Substitutions in a nanobody against a nucleotidyltransferase family protein

The target is a nucleotidyltransferase family protein: MNTTLPAPQATRTGLLIGGHALAQLGSSRHTEDVDYLINDPGTREMFLHDEAANVDYINANGHQFFAAVWKAEAGNKTGRATPQSLLELKAFAFVQHCLNRKFQKADDAEYDIKFLVRTFGLKKLKIAPKFLGAGELHEVNRVIASTRV

The starting nanobody, numbered sequentially along its chain, is: QVQLVETGGGLVQPGGSLRLSCTASGFTSSSVNMRWVRQAPGKGLEWLSGIRVGSGITTYADSVKGRFTISRDNAKNTLYLQMNSLQPDDTAVYFCAALVIELPGPGAPVIYSHYWGQGTQVTVSS

Predicted starting complex, target first:
Amino acid sequence: MNTTLPAPQATRTGLLIGGHALAQLGSSRHTEDVDYLINDPGTREMFLHDEAANVDYINANGHQFFAAVWKAEAGNKTGRATPQSLLELKAFAFVQHCLNRKFQKADDAEYDIKFLVRTFGLKKLKIAPKFLGAGELHEVNRVIASTRV
Amino acid sequence: QVQLVETGGGLVQPGGSLRLSCTASGFTSSSVNMRWVRQAPGKGLEWLSGIRVGSGITTYADSVKGRFTISRDNAKNTLYLQMNSLQPDDTAVYFCAALVIELPGPGAPVIYSHYWGQGTQVTVSS
Repeated sequence: MNTTLPAPQATRTGLLIGGHALAQLGSSRHTEDVDYLINDPGTREMFLHDEAANVDYINANGHQFFAAVWKAEAGNKTGRATPQSLLELKAFAFVQHCLNRKFQKADDAEYDIKFLVRTFGLKKLKIAPKFLGAGELHEVNRVIASTRV
Repeated sequence: QVQLVETGGGLVQPGGSLRLSCTASGFTSSSVNMRWVRQAPGKGLEWLSGIRVGSGITTYADSVKGRFTISRDNAKNTLYLQMNSLQPDDTAVYFCAALVIELPGPGAPVIYSHYWGQGTQVTVSS
């Protein structure tokens, strides 16, 4: 007998993240890309892209950091990540761009971090520190601490 | 109604080959991401391979890389999994799965759903 049943159809709400989420929150920096955080149980791939719709999906099931952010957003029905989670995501992205020498993208992420800190009074990362090395964390915390509220 | 129907399973000797098919129907959204997943007796679900909408980029789990090939025939709305060099450890129920994403407008909330086929049995035995 088959011991596994196909999961029933499950409808879920993804969370708008990235530049479009920031634009909805009042940021003047715009991007044409639309990004969402989802949790796709059918794959361990971290990134999914829909070229026809020009939409990027980050899959929480593909990496422990994104899974932690997804969990922190439990019960969020708005369809947009909270400012705290956006800060976590941008801090993680800032570090990755620096490590990969993508300095224009790192500058964009820094701008977004500062916007979130200034606009919402955010002072600390709550998730990203568990996934960053000490030097990496010091750099992003310096950006946060240097931002005039 | 979204339906996914797998065919092509069966009994095969070690070293043999099989080709699985998954015919999809009933999709009404702009984005569908399809993949193959299996479940061996007494084990959890194991993702095997996927193919991305638009780009057609294929991805594979390490356990099947080099032996399995995913492909899609858009005219027939059918996903395939060519399985070569099959071993007893490949014995499992193989499922086709789809992530269907509804994009209600720019910057709007995204709604997504998962669908699974009924599965097809593959048995690799001497």

Every structure and every effect on binding described here is a computational prediction rather than a measurement.

What do Val32Ile and His114Thr do to the starting binder? Val32 in CDR1 has no stable target contact, while His114 in CDR3 hydrogen-bonds to target Asp40 and the Ala10 backbone and touches Pro41. The pair is predicted to be beneficial and becomes the parent for the next trial. Ile32 also lacks a stable contact, and Thr114 keeps the Asp40 bond and Pro41 contact. The contacts do not explain the gain, and neither substitution can be credited alone.

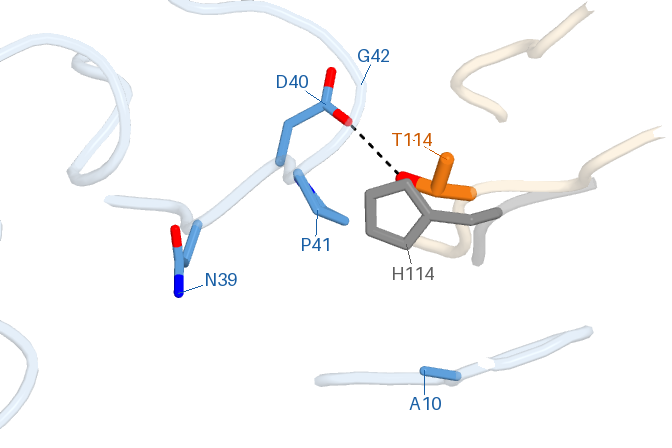
His114Thr, with the old side chain gray, the new one orange, and target Ala10, Asp40 and Pro41 blue. Here and below, any dashes link polar atoms that lie close in one sampled model; a bond that most other predictions lack is treated as absent in the text.

How does this parent respond to Pro104Glu, Ala108Gly and Ile111Thr in CDR3? Pro104 has no lasting contact, the Ala108 backbone bonds to target Tyr36, and Ile111 rests on target Thr13. Predicted to be beneficial, all three are carried forward. Glu104 stays free, Gly108 keeps the bond, and Thr111 lies against target Thr11. Binder Pro106 gains target Val34 while binder Pro109 leaves Gly79, suggesting that the loop settles differently.

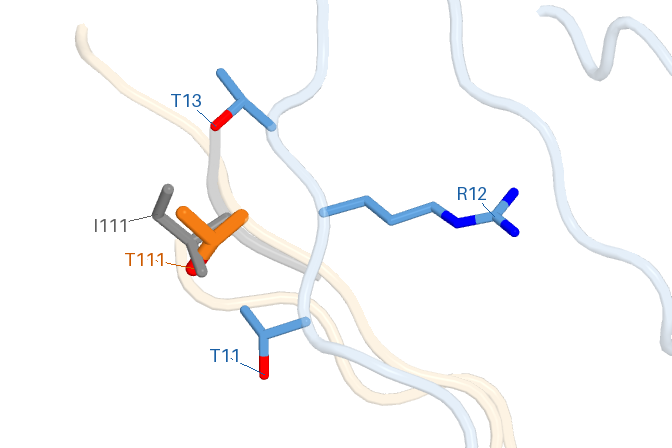
Ile111Thr beside target Thr11, Arg12 and Thr13.

What follows from Leu99His and Tyr112Val in CDR3? Leu99 touches target Asp40, and Tyr112 nestles among target Arg12, Thr13, Gly14, Ile38, Asn39 and Trp70. The trial is predicted to be strongly deleterious, so the parent stays. Val112 retains only a backbone bond to Arg12 and contact with Ile38, and His99 meets target Pro41 and Gly42. The pose shifts, and binder Arg35 loses its salt bridge to Asp40. Valine probably cannot fill the ring's space, though histidine may share the blame.

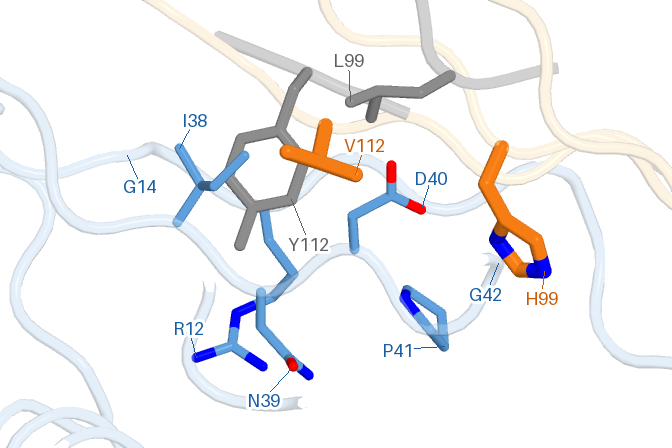
Tyr112Val and Leu99His with target Arg12, Ile38, Asp40 and Pro41.

What about Thr114Tyr alone, replacing a residue that bonds to target Asp40 and touches Pro41? This substitution is predicted to be deleterious and is dropped. Tyr114 contacts target Gln9, Pro41 and Gly42 and pairs with the Gln9 backbone, but the Asp40 bond disappears. Broader packing apparently fails to replace it.

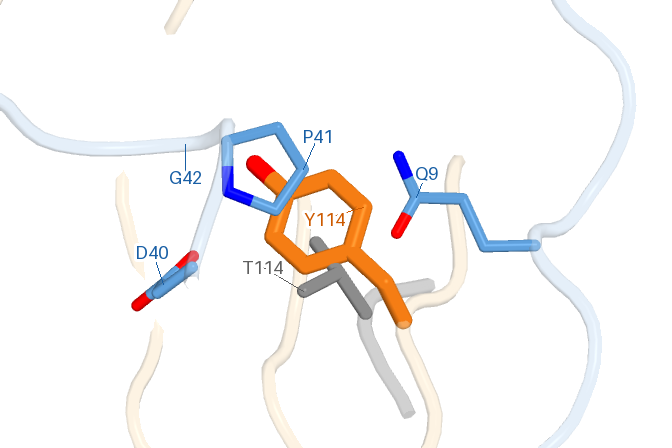
Thr114Tyr near target Gln9, Asp40, Pro41 and Gly42.

How do Arg35His, Arg52Ser and Thr114Leu fare? Arg35 in CDR1 forms a salt bridge with target Asp40, Arg52 in CDR2 bonds to the target's Phe47 backbone, and Thr114 bonds to Asp40. Together they are predicted to be strongly deleterious, leaving the parent unchanged. His35 offers Asp40 a hydrogen bond in place of the bridge, Ser52 loses contact, and Leu114 has only a backbone bond to target Gln9. Poorer pairing with the Asp40 carboxylate is a plausible cause, although no substitution is isolated.

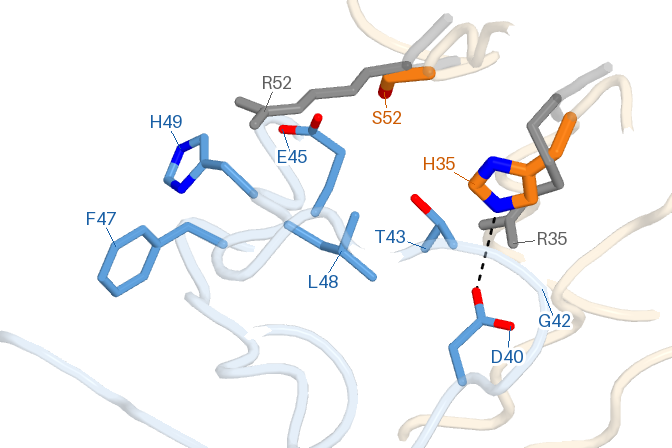
Arg35His and Arg52Ser with target Asp40, Thr43, Glu45 and Phe47.

What happens with Leu99Gln and Thr111Asn, where the old residues touch target Asp40 and Thr11, respectively? The pair is predicted to be strongly deleterious and is discarded. No reliable complex emerges, so new contacts cannot be assigned. Burying a polar amide in leucine's place may be costly, but Asn111 could also contribute.

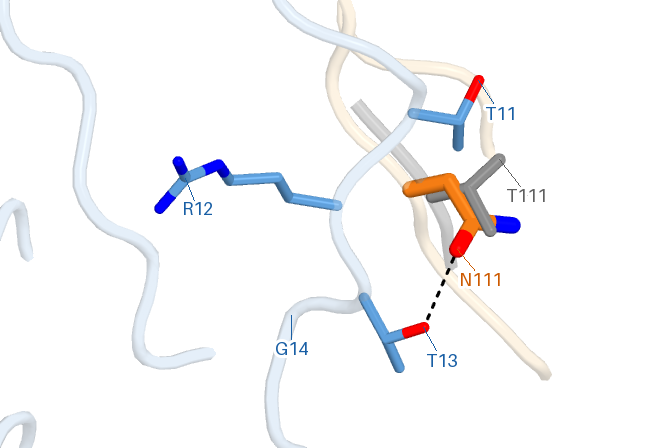
Thr111Asn alongside target Thr11, Arg12, Thr13 and Gly14.

Where do Ser55Asn, Leu99Arg and Gly107Tyr lead? Ser55 in CDR2 grazes target Glu51, Leu99 meets target Asp40, and the Gly107 backbone bonds to target Gln24 and Tyr36. This set is predicted to be strongly deleterious, and the parent stands. The binder's placement becomes uncertain. A buried charge at 99 or a bulky ring replacing flexible glycine might disturb CDR3.

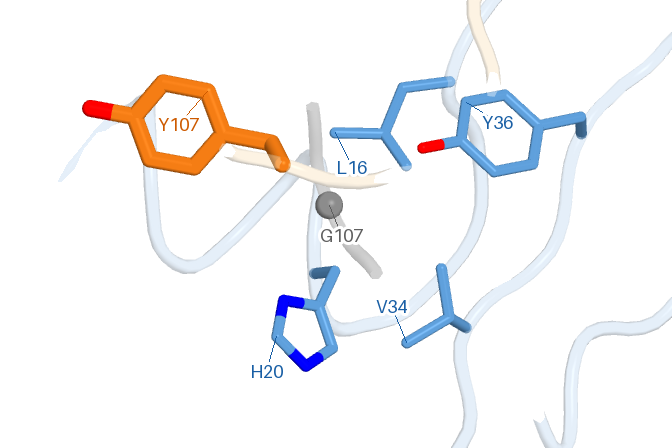
Gly107Tyr, overlaid on the parent's pose, with target Leu16, His20, Val34 and Tyr36.

What does Thr114Arg do, putting a positive charge where threonine bonds to target Asp40? It is predicted to be strongly deleterious and is not kept. Arg114 forms a salt bridge with Asp40, but binder Arg35 loses its own, and binder Trp47 parts from target Glu45. The arginines seem to compete for one carboxylate, so an attractive new contact disrupts an existing network.

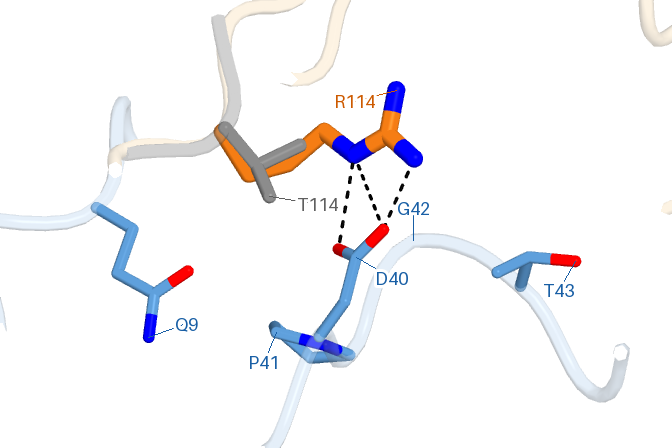
Thr114Arg with target Asp40, Pro41, Gly42 and Thr43.

What is the effect of Leu99Asn, Val110Phe and Tyr112Val? Leu99 touches target Asp40, Val110 sits against target Gly14, Tyr36 and Tyr57, and Tyr112 occupies the site around target Ile38. The combination is predicted to be strongly deleterious and is set aside. Without a dependable pose the cause is uncertain, but crowding at 110 and a cavity at 112 are possibilities.

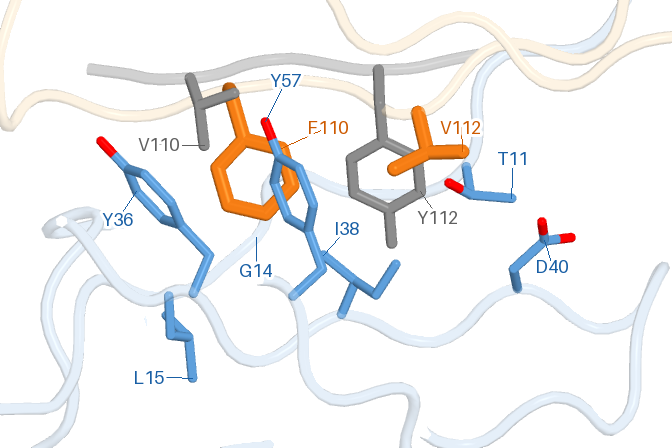
Tyr112Val and Val110Phe among target Gly14, Tyr36, Ile38 and Tyr57.

How about Ser55Ala with Tyr112Leu? Ser55 brushes target Glu51, while Tyr112 supplements its packing with a hydrogen bond to the target's Asn39 backbone. The change is predicted to be deleterious, so the parent remains. Ala55 has no stable contact, and Leu112 keeps just the backbone bond to target Arg12 and packing against Ile38. An aliphatic side chain probably replaces too little of tyrosine's broad ring, and it lacks the hydroxyl.

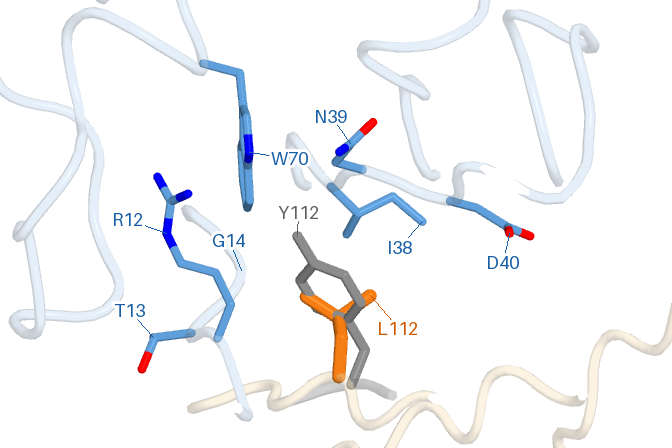
Tyr112Leu with target Arg12, Ile38, Asn39 and Trp70.

What comes of Thr114Glu, at the position touching target Asp40 and Pro41? Glutamate is predicted to be deleterious, and threonine stays. Glu114 still meets Pro41 but brings a negative charge close to Asp40, likely exchanging a hydrogen bond for repulsion.

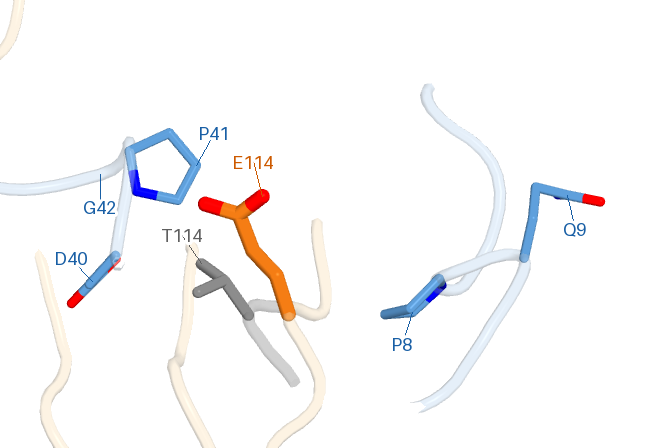
Thr114Glu near target Gln9, Asp40 and Pro41.

How does the parent take Arg35Gln, Arg52Val and Thr114Ser? Arg35 and Thr114 both engage target Asp40, and Arg52 bonds to the target's Phe47 backbone. The trial is predicted to be deleterious and goes no further. Gln35 touches target Gly42, Val52 meets target Glu45 and Leu48, and Ser114 turns to target Gln9. Binder Asn33 now bonds to Asp40, but this seems too little to replace both former partners.

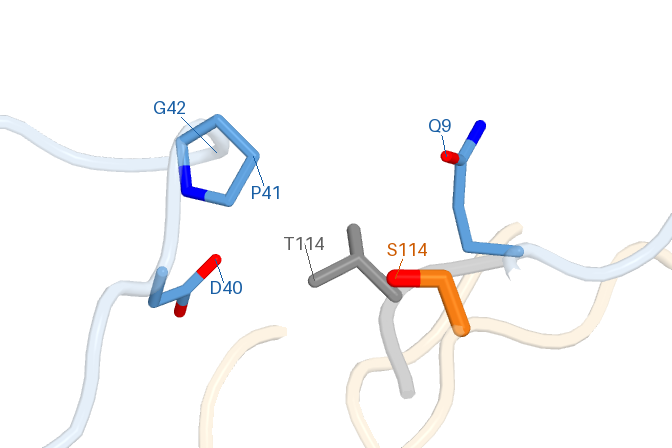
Thr114Ser beside target Gln9, Asp40, Pro41 and Gly42.

What results from Ile101Glu and Tyr112Glu in CDR3? Ile101 leans on target Tyr57, and Tyr112 reaches target Ile38 and Trp70. Predicted to be strongly deleterious, the pair is rejected. No trustworthy pose is found, but placing carboxylates against these largely nonpolar side chains would probably cost them their hydration with little return.

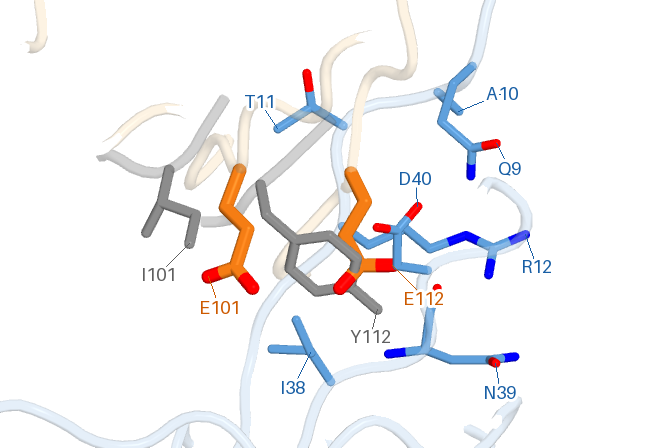
Tyr112Glu and Ile101Glu, overlaid on the parent's pose, with target Arg12, Ile38, Asn39 and Asp40.

What does Val110Asn change, given that valine pairs with the target's Gly14 backbone and touches Tyr36 and Tyr57? The substitution is predicted to be deleterious, so valine is retained. Asn110 keeps the Gly14 and Tyr36 contacts and hydrogen-bonds to Tyr57, while binder Pro106 loses target Val34. This aromatic patch appears to prefer nonpolar packing to an added hydrogen bond.

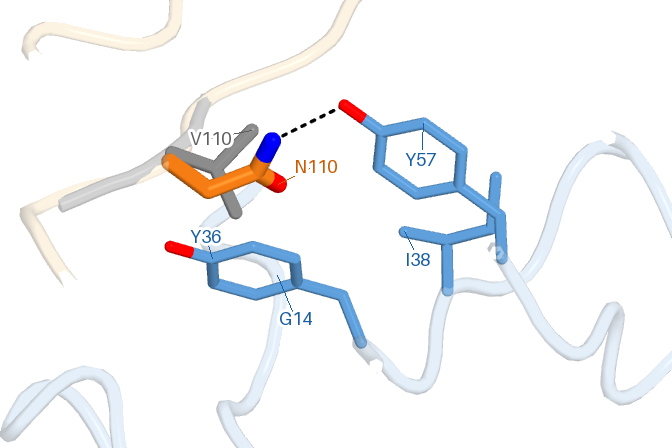
Val110Asn with target Gly14, Tyr36, Ile38 and Tyr57.

What about Met34Glu in CDR1, where methionine has no stable target contact? It is predicted to be strongly beneficial and gives the new parent. Glu34 has no stable contact either, but binder Ile32 now reaches target Asp50 and Tyr57, and binder Asn33 bonds to target Glu45. Binder Arg52 releases the target's Phe47 backbone. The gain seems indirect, perhaps arising from a repositioning of CDR1.

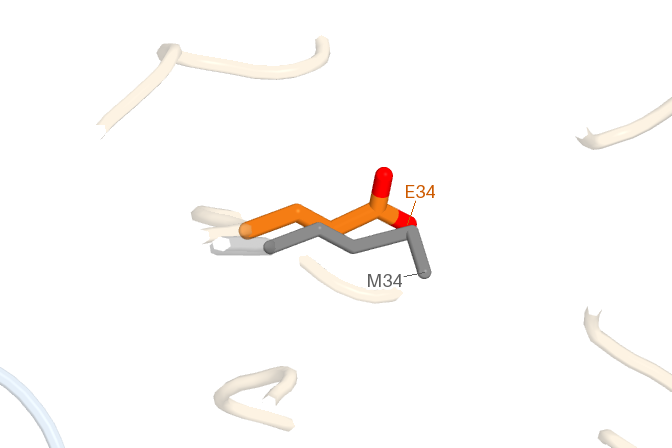
Met34Glu, with no target residue near enough to be drawn.

The best design carries Val32Ile, Met34Glu, Pro104Glu, Ala108Gly, Ile111Thr and His114Thr. Its interface is confidently modelled, and the set is predicted to be strongly beneficial relative to the start. Its sequence is: QVQLVETGGGLVQPGGSLRLSCTASGFTSSSINERWVRQAPGKGLEWLSGIRVGSGITTYADSVKGRFTISRDNAKNTLYLQMNSLQPDDTAVYFCAALVIELEGPGGPVTYSTYWGQGTQVTVSS

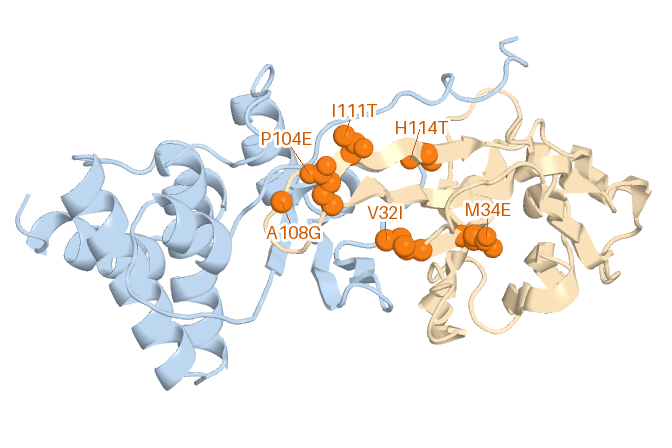
The final complex, with the target pale blue, the binder pale orange and the substituted side chains as orange spheres.

The predictions favor a CDR3 that pairs with the target backbone at Arg12 and Gly14, placing a compact nonpolar Val110 against target Tyr36 and Tyr57 and an aromatic Tyr112 against target Ile38 and Trp70. Target Asp40 is best served by a salt bridge from binder Arg35 and a hydrogen bond from the small, neutral Thr114. Hydrophobic Leu99 and Ile101 and flexible Gly107 in the binder seem worth keeping, although none is tested alone. Binder Glu34 is favored too, apparently for helping its neighbors reach the target. The predictions argue against a charge or tyrosine at binder position 114, asparagine at 110, and combinations that remove Arg35 or Tyr112.